# Changing an antibody Fv against 5-carboxymethyl-2-hydroxymuconate isomerase

The target was 5-carboxymethyl-2-hydroxymuconate isomerase from Vibrionaceae: MPNLVMEYSDALEGRLNIHSVLQDMHQIMIDSELFECNSIRSRTLRTHLWLIGESEDQHNFIHVSIELLEGRNNEQKKALSESIFQLLVDQASWVGSLSVNVREMDKECFHKQCNL

The starting binder, with its heavy (H:) and light (L:) chains each numbered sequentially, was: VH: QVQLQQSDAELVKPGASVKISCKASGYDFEFSIIHWVKQKPEQGLEWIGYIWIAFDVRKYNEKFKGKATLTADKSSSTAYMQLNSLTSEDSAVYFCKMGTSLYWGQGTTLTVSS VL: DIVMTQSQKFMSTSLGNRVSVTCKASQNINERIAWFQQKPGQSPKTLIYSAYIRVSGVPDRFTGSGSGTDFTLTINNVQSEDLAEYFCQQDSLSRQTFGGGTKLEIK

Computed backbone of the complex, before any changes:
């Protein structure tokens, strides 16, 4: 059930291969071996209007949120977030704001159906 | 500045093993993917496999399973590839390559000769 | 495996000309292609990734284009230092596959 969501400022379109970056992040989720492969969900959220600090409107951002079920330790979560972050630095270091966050979900509050 | 420094050329006998190193600098080695690639003249490039140190994960091209073993030492920022049971078909230049950054090591020439 | 095919093994051109190196993938690769240059006796140097993004420090006379299965590296205003072999590569984090290379000779 891990959900990876890449939020990004839409001015990045045409300057960064958004689809390729998402595919690479999805592969990192697979390679982490923390999840059953068919359970991993990755998507983008395109952002039309954004503000970053007090700076000029020329700055762009990428923010990756990963939700996963409780049960992973902090070392595992850190390895995941830092590996995703390194990918962003490798491919998009010129983007003004890059961030990655990992959050746990309560097992009792999570439900899914899979017909894959 | 990212740099990948590989170990020196090797001349070895058939049947032996060799361990090629790739030391990274200017980069966070632990949280990146390290690929290994074989190049023979006129035969092109072949992907051998990769290692993720952070996940303790290794993936191999089926052709190289049993031939190559990938390891790493986080404290020295060094990845290693061991090649076993060497034959003349293993004579090639071997490269390490940092994943998404697309940085290449300088290559290590291996000559297997009786 | 995704097969990367560079149909021209050898190309000749003159200084100042424009040359195009082509690469075909056996299936749609979503622009996940890199181009690298290898000069004789030297390590590879990546020029382009994600089909069209130049690596920092690569001259702007190198451009990448294409989509789906058909991709091109274009070298404008060819210089003497461009004498090299050029390879395409299907560039995913996982399995990587390579074109056979195209040797560029400058008359």
């Amino acid at each position: 059930m891990p959900n990876l969501v890449m939020e990004y400022s839409d001015a990045l379109e045409g300057r960064l291969n958004i689809h390729s970056v998402l595919q690479d992040m999805h592969q990192i989720m697979i390679d982490s071996e923390l999840f059953e492969c068919n359970s991993i969900r990755s998507r983008t959220l395109r952002t039309h209007l954004w503000l970053i600090g007090e700076s000029e409107d020329q700055h762009n951002f990428i923010h990756v949120s990963i939700e996963l079920l409780e049960g992973r330790n902090n070392e595992q979560k850190k390895a995941l977030s830092e590996s995703i972050f390194q990918l962003l630095v490798d491919q998009a270091s010129w983007v003004g704001s890059l961030s990655v966050n990992v959050r746990e979900m309560d097992k009792e509050c999570f439900h899914k159906q899979c017909n894959l | 500045q990212v740099q990948l420094q590989q170990s020196d050329a090797e001349l070895v006998k058939p049947g032996a093993s060799v361990k090629i190193s790739c030391k990274a600098s200017g980069y966070d080695f632990e949280f990146s993917i390290i690929h290994w690639v074989k190049q023979k003249p006129e035969q092109g490039l072949e992907w051998i496999g990769y290692i993720w140190i952070a996940f303790d994960v290794r993936k191999y091209n089926e052709k190289f399973k049993g031939k190559a073993t990938l390891t790493a030492d986080k404290s020295s920022s060094t990845a290693y590839m061991q090649l076993n049971s060497l034959t003349s078909e293993d004579s090639a230049v071997y490269f390490c390559k940092m994943g998404t950054s697309l940085y290449w090591g300088q290559g290590t020439t291996l000559t297997v000769s009786s | 495996d995704i097969v990367m095919t560079q149909s021209q093994k050898f190309m000749s051109t003159s200084l100042g000309n424009r040359v195009s190196v082509t690469c075909k993938a056996s299936q749609n690769i979503n622009e996940r292609i890199a181009w690298f240059q290898q000069k004789p006796g030297q390590s590879p140097k990546t020029l382009i990734y994600s089909a069209y993004i130049r690596v920092s420090g690569v001259p702007d006379r190198f451009t990448g284009s294409g989509s789906g299965t058909d991709f091109t590296l274009t070298i404008n205003n060819v210089q003497s230092e461009d004498l090299a072999e050029y390879f395409c590569q299907q560039d995913s984090l996982s399995r990587q596959t390579f074109g056979g290379g195209t040797k560029l000779e400058i008359k």

All structures and effects described here were computed, and none was confirmed by experiment.

## Variant 1: F to V at position H:55, S to F at position L:94

The predicted effect of H:V55 and L:F94 on binding was strongly detrimental. In the template, initially the starting design, H:F55 lay against target I28, D31, S32, A79, L80 and S83, while L:S94 met target Q27. The variant could not be placed reliably. Valine may have been too small, or the new phenylalanine too bulky.

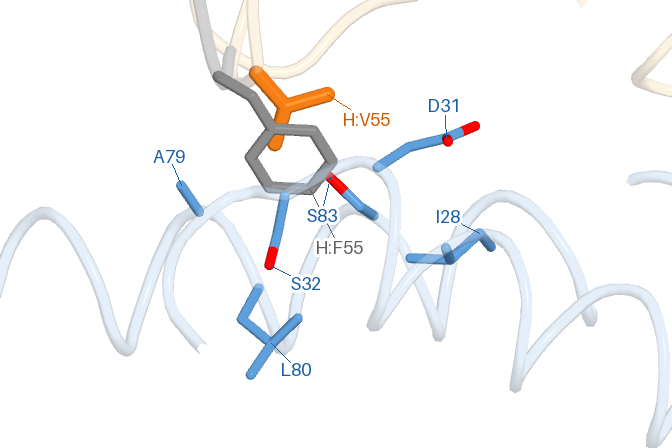
F to V at position H:55, with the old side chain gray, the new one orange, and target I28, D31, S32, A79, L80 and S83 blue. Here and below, any dashes link polar atoms that lie close in one sampled model; the text goes by what most predictions agree on, which may be fewer bonds.

## Variant 2: F to Y at position H:55, S to G at position L:50

H:Y55 with L:G50 was a probable large impairment to modelled binding. L:S50 had only grazed target N17 and Q91. The largely nonpolar patch beneath H:F55 may not have accommodated an added hydroxyl, but no dependable bound structure emerged to show this.

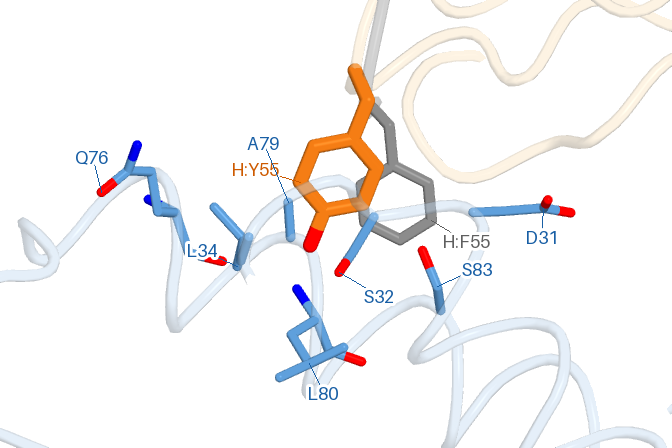
F to Y at position H:55, superimposed on the template's pose, near target S32, L34, A79 and L80.

## Variant 3: V to F at position H:57, Y to I at position L:49

With H:F57 and L:I49 introduced, predicted affinity held steady, and the template was kept. H:F57 reached target D31 as well as E33, but L:I49 lacked the tyrosine's hydrogen bond to the target Q91 backbone. The salt bridge from H:K59 to target E33 also disappeared, so gains and losses may have cancelled.

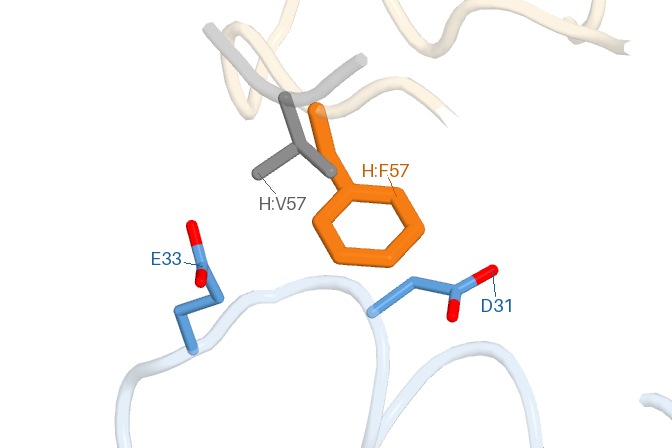
V to F at position H:57, beside target D31 and E33.

## Variant 4: F to Y at position H:31, I to Y at position H:33

The H:Y31, H:Y33 form was predicted to grip the target more tightly and became the template. H:Y31 kept the contacts with target A79 and E82 and added S83. Whereas H:I33 had made no consistent contact, H:Y33 rested against target D31 and hydrogen-bonded to it. Tyrosine's reach and hydroxyl suit an aspartate partner, although either change could have supplied the gain.

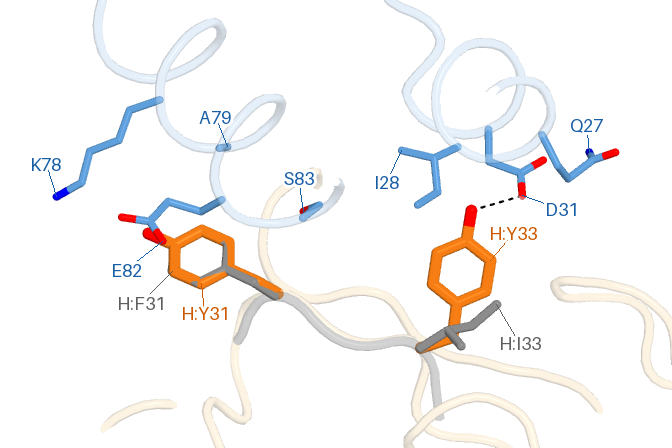
F to Y at position H:31 and I to Y at position H:33, near target D31, A79, E82 and S83.

## Variant 5: Y to S at position H:31, V to P at position H:57

The computed effect of H:S31 and H:P57 on binding was very unfavorable. Serine touched target S83 and Q86 but gave up the ring's contacts with A79 and E82. Proline, like the valine before it, made little contact. Lost packing or a distorted loop could have been responsible.

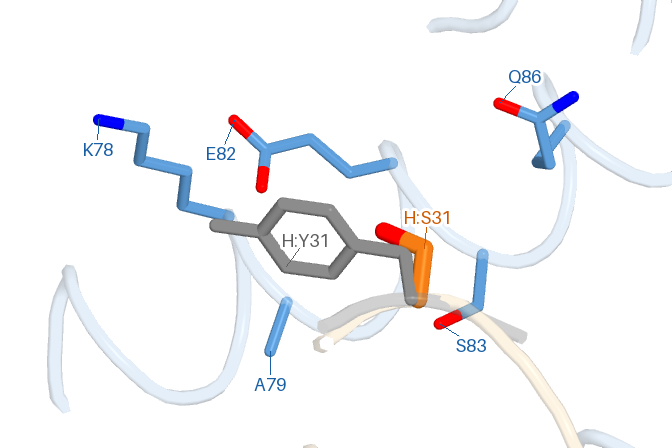
Y to S at position H:31, near target A79, E82, S83 and Q86.

## Variant 6: Y to V at position H:33, V to I at position H:57

H:V33 with H:I57 amounted to a severe predicted impairment. Valine lost the tyrosine's packing and hydrogen bond with target D31, and H:Y50 lost its bond to the same residue. H:I57 sat more closely against target S32 and E33, apparently without compensating.

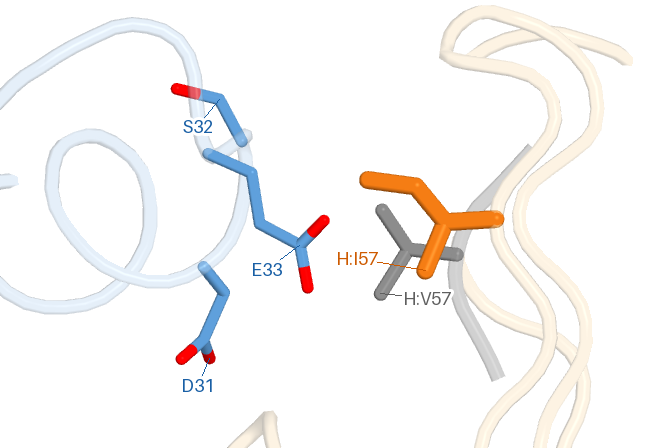
V to I at position H:57, beside target D31, S32 and E33.

## Variant 7: A to S at position H:54, Y to L at position L:52

With H:S54 and L:L52 introduced, predicted affinity fell sharply. Serine skimmed target A79 and S83 just as alanine had, while leucine lost the tyrosine's faint contacts with target G14, L16 and N17. H:L102 also left target D90. These small differences did not explain so large a decline.

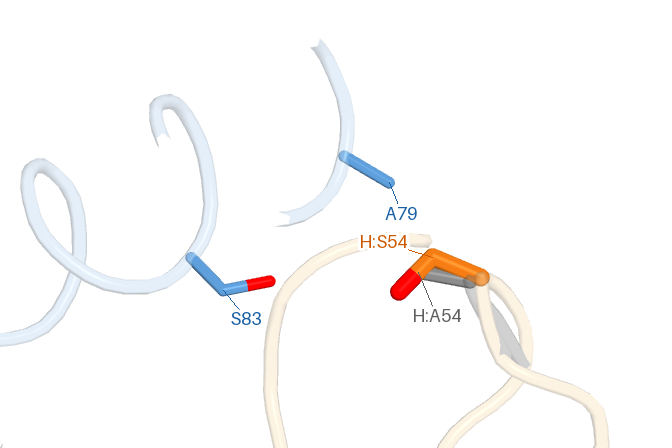
A to S at position H:54, beside target A79 and S83.

## Variant 8: F to L at position H:55, Y to N at position L:52

The H:L55, L:N52 form was expected to grip about as tightly as the template and was not adopted. Leucine retained target S32 and A79, exchanging L34 and L80 for Q76, and H:A54 settled against target A79. L:N52 made no lasting contact. Leucine seemingly supplied enough nonpolar bulk to replace the ring here.

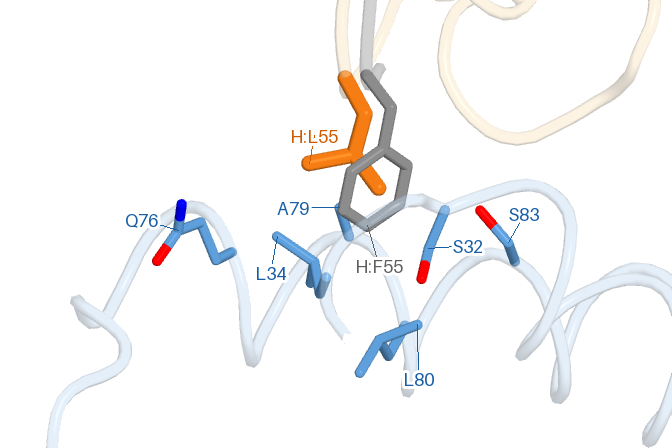
F to L at position H:55, near target S32, L34, Q76, A79 and L80.

## Variant 9: F to S at position H:55, N to K at position L:30

The modelled effect of H:S55 and L:K30 on binding was detrimental. Of the ring's contacts with target S32, L34, A79 and L80, small, polar serine kept only a trace at A79. Lysine lost the backbone hydrogen bond between L:N30 and target N17 and scarcely reached target H19. Both losses may have mattered.

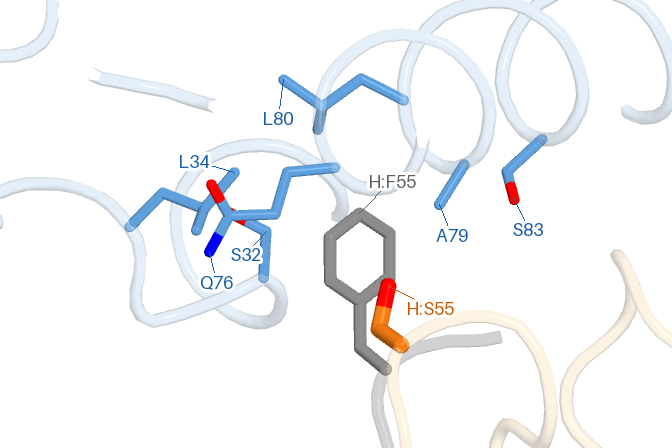
F to S at position H:55, near target S32, L34, A79 and L80.

## Variant 10: Y to D at position L:49, S to A at position L:94

L:D49 with L:A94 was a probable wash for predicted binding, leaving the template unchanged. Aspartate gave up the tyrosine's packing and hydrogen bond with target Q91, while alanine fitted against target Q27 more closely than serine had. As in variant 3, the framework residue L:Y49 appeared replaceable.

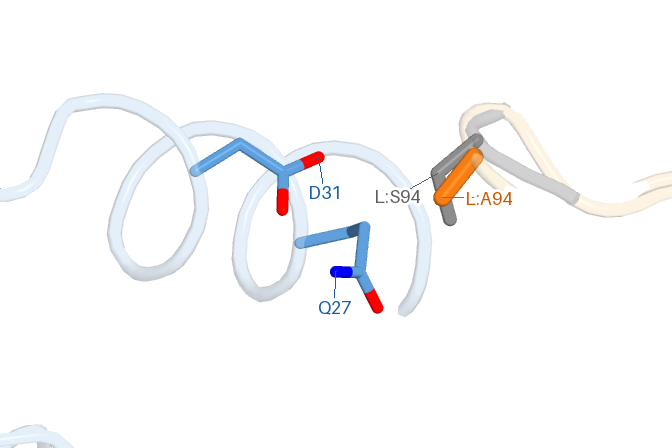
S to A at position L:94, beside target Q27 and D31.

## Variant 11: W to F at position H:52, S to R at position L:94

With H:F52 and L:R94 introduced, predicted affinity rose, and both entered the template. H:W52 had covered target I28, D31, S32 and S83; phenylalanine kept only S83, without the former hydrogen bond. However, H:F55 regained target I28 and S83. Arginine turned serine's marginal contacts into packing against target Q27 and a salt bridge with D31. Complementary charge, a better fit of the rings, or both may have helped.

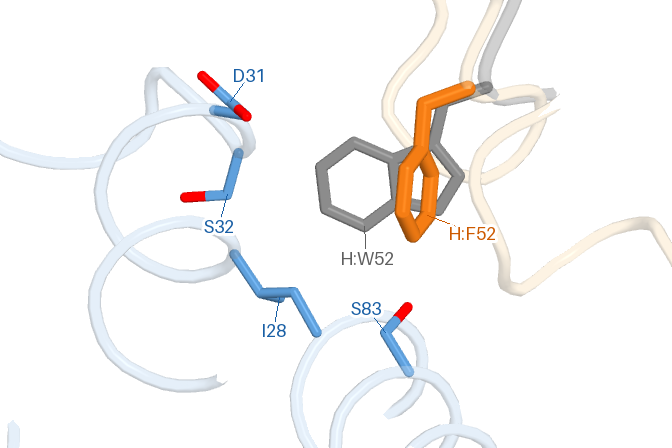
W to F at position H:52, near target I28, D31, S32 and S83.

## Variant 12: D to P at position H:28, F to I at position H:55

The H:P28, H:I55 form was predicted to grip less tightly. Proline drew closer to target Q86, but isoleucine met only target D31 and S32, abandoning I28, A79, L80 and S83. Its branch near the backbone may have suited this site less well than leucine's shape.

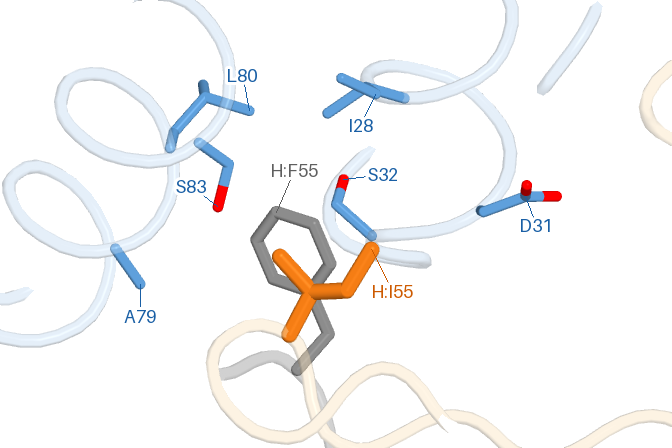
F to I at position H:55, near target I28, D31, S32, A79, L80 and S83.

## Variant 13: V to T at position H:57, G to F at position H:99

The predicted effect of H:T57 and H:F99 on binding was neutral, and neither was retained. Threonine added a hydrogen bond to the target D31 backbone, while H:F99, like glycine, hardly reached target D90. H:F55 lost target I28 and S83, perhaps offsetting the new bond.

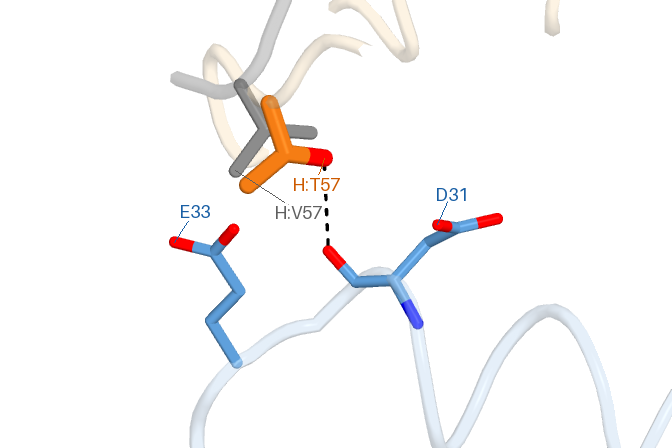
V to T at position H:57, beside target D31 and E33.

## Variant 14: F to Q at position H:55, T to H at position H:100

H:Q55 with H:H100 was a probable major impairment to computed binding. Glutamine kept only target S32 among the ring's partners. Histidine traded threonine's contact with target Q91 for packing against L87 and a hydrogen bond to D90. The loss of nonpolar coverage plausibly outweighed these additions.

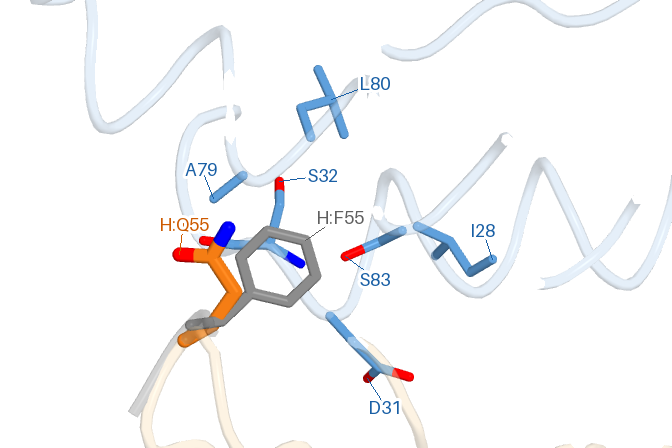
F to Q at position H:55, near target I28, S32, A79, L80 and S83.

## Variant 15: F to V at position H:55, S to D at position L:50

With H:V55 and L:D50 introduced, modelled affinity fell. Valine reached only target S32. Aspartate preserved serine's hydrogen bonds with target N17 and S20 but brought a negative charge close to target D24. Reduced packing and repulsion were both credible causes.

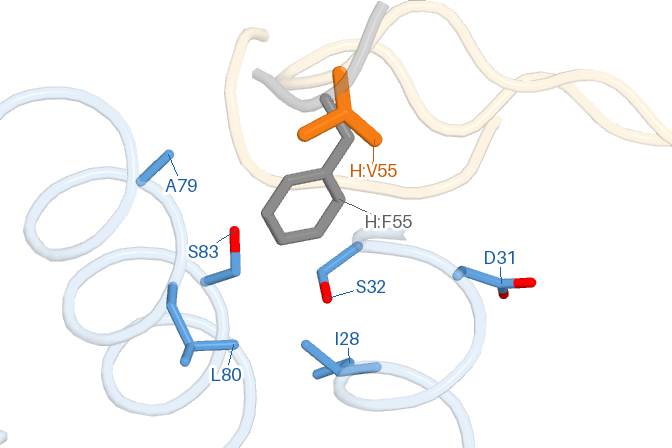
F to V at position H:55, near target I28, S32, A79, L80 and S83.

## Variant 16: F to M at position H:55, R to L at position L:32

The H:M55, L:L32 form was predicted to grip far less tightly, and its placement was uncertain. L:R32 had bonded to the target S20 backbone, leaned on Q23 and formed a salt bridge with D24. A leucine side chain could provide neither polar interaction, and flexible methionine may have substituted poorly for the ring.

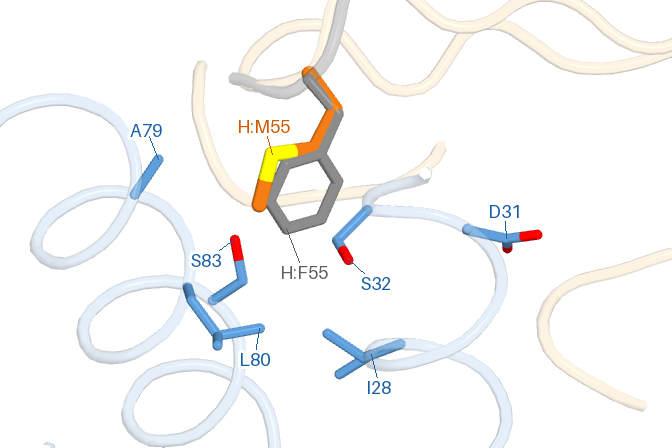
F to M at position H:55, near target I28, S32, A79, L80 and S83.

## Variant 17: V to T at position H:57, T to P at position H:100

H:T57 with H:P100 was a likely wash for predicted binding, so the template stood. H:T57 kept valine's contact with target E33 and again bonded to the D31 backbone without evident net benefit. Proline loosened the contact with target Q91.

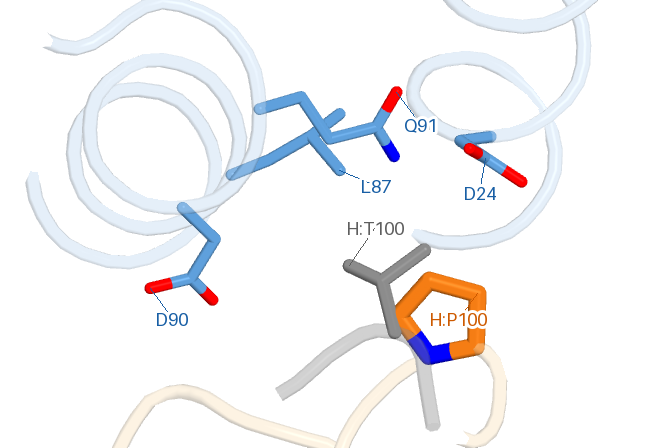
T to P at position H:100, near target D24, L87, D90 and Q91.

## Variant 18: Y to F at position H:50, Y to W at position L:52

With H:F50 and L:W52 introduced, computed affinity rose, and both were carried forward. H:F50 packed against target D31 in place of the tyrosine's hydrogen bond, while H:Y33 still bonded to that residue. L:W52 kept target G14 and N17 and added L16. Its broader ring may have covered this loop better, although the changes were not tested separately.

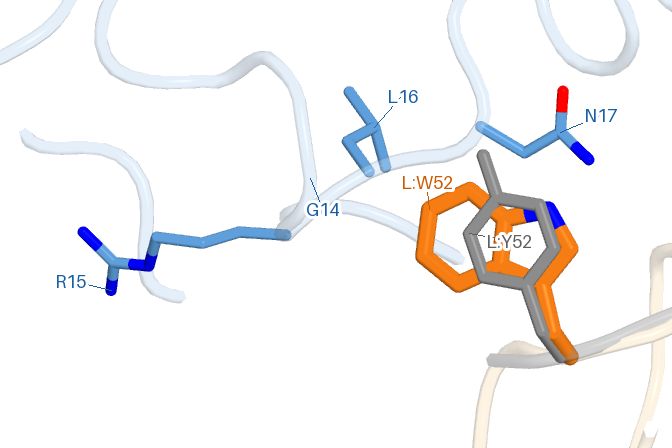
Y to W at position L:52, beside target G14, R15, L16 and N17.

## The resulting design

Variant 18 was the best overall, with predicted binding far better than at the start. It carried H:Y31, H:Y33, H:F50, H:F52, L:W52 and L:R94.

Its sequence was: VH: QVQLQQSDAELVKPGASVKISCKASGYDFEYSYIHWVKQKPEQGLEWIGFIFIAFDVRKYNEKFKGKATLTADKSSSTAYMQLNSLTSEDSAVYFCKMGTSLYWGQGTTLTVSS VL: DIVMTQSQKFMSTSLGNRVSVTCKASQNINERIAWFQQKPGQSPKTLIYSAWIRVSGVPDRFTGSGSGTDFTLTINNVQSEDLAEYFCQQDSLRRQTFGGGTKLEIK

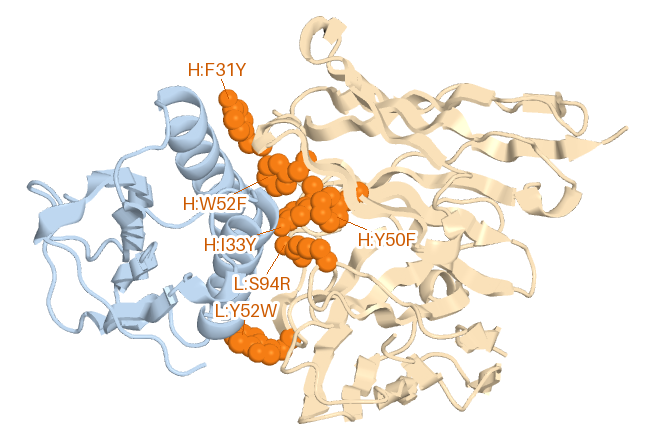
The whole final complex, with the target pale blue, the binder pale orange, and side chains differing from the start as orange spheres.

## What the predictions favored

Against the target helices bearing I28, S32 and A79 to S83, the predictions favored substantial, mostly aromatic side chains: H:Y31, H:F52 and H:F55. Around target D31 they favored a hydrogen-bonding tyrosine at H:33 with phenylalanine at H:50, and over the target loop from G14 to N17, a broad ring at L:52. Because changes came in pairs, these individual preferences remained inferences.

Acidic target residues were met by positive charge. H:K59 paired with target E33 and L:R32 with target D24, which in the final model also replaced D31 as the partner of L:R94. Hydrogen bonds from H:Y27 to target D90 and from L:S50 to target N17 and S20 extended the interface. L:49 tolerated quite different side chains, and H:57 accepted phenylalanine or threonine.

The disfavored variants removed the rings at H:31 or H:33, removed the charge at L:32, placed an acid near target D24, or combined H:S54 with L:L52. The most consistent warning concerned H:55: every variant that replaced its phenylalanine lost predicted affinity, except the one carrying leucine.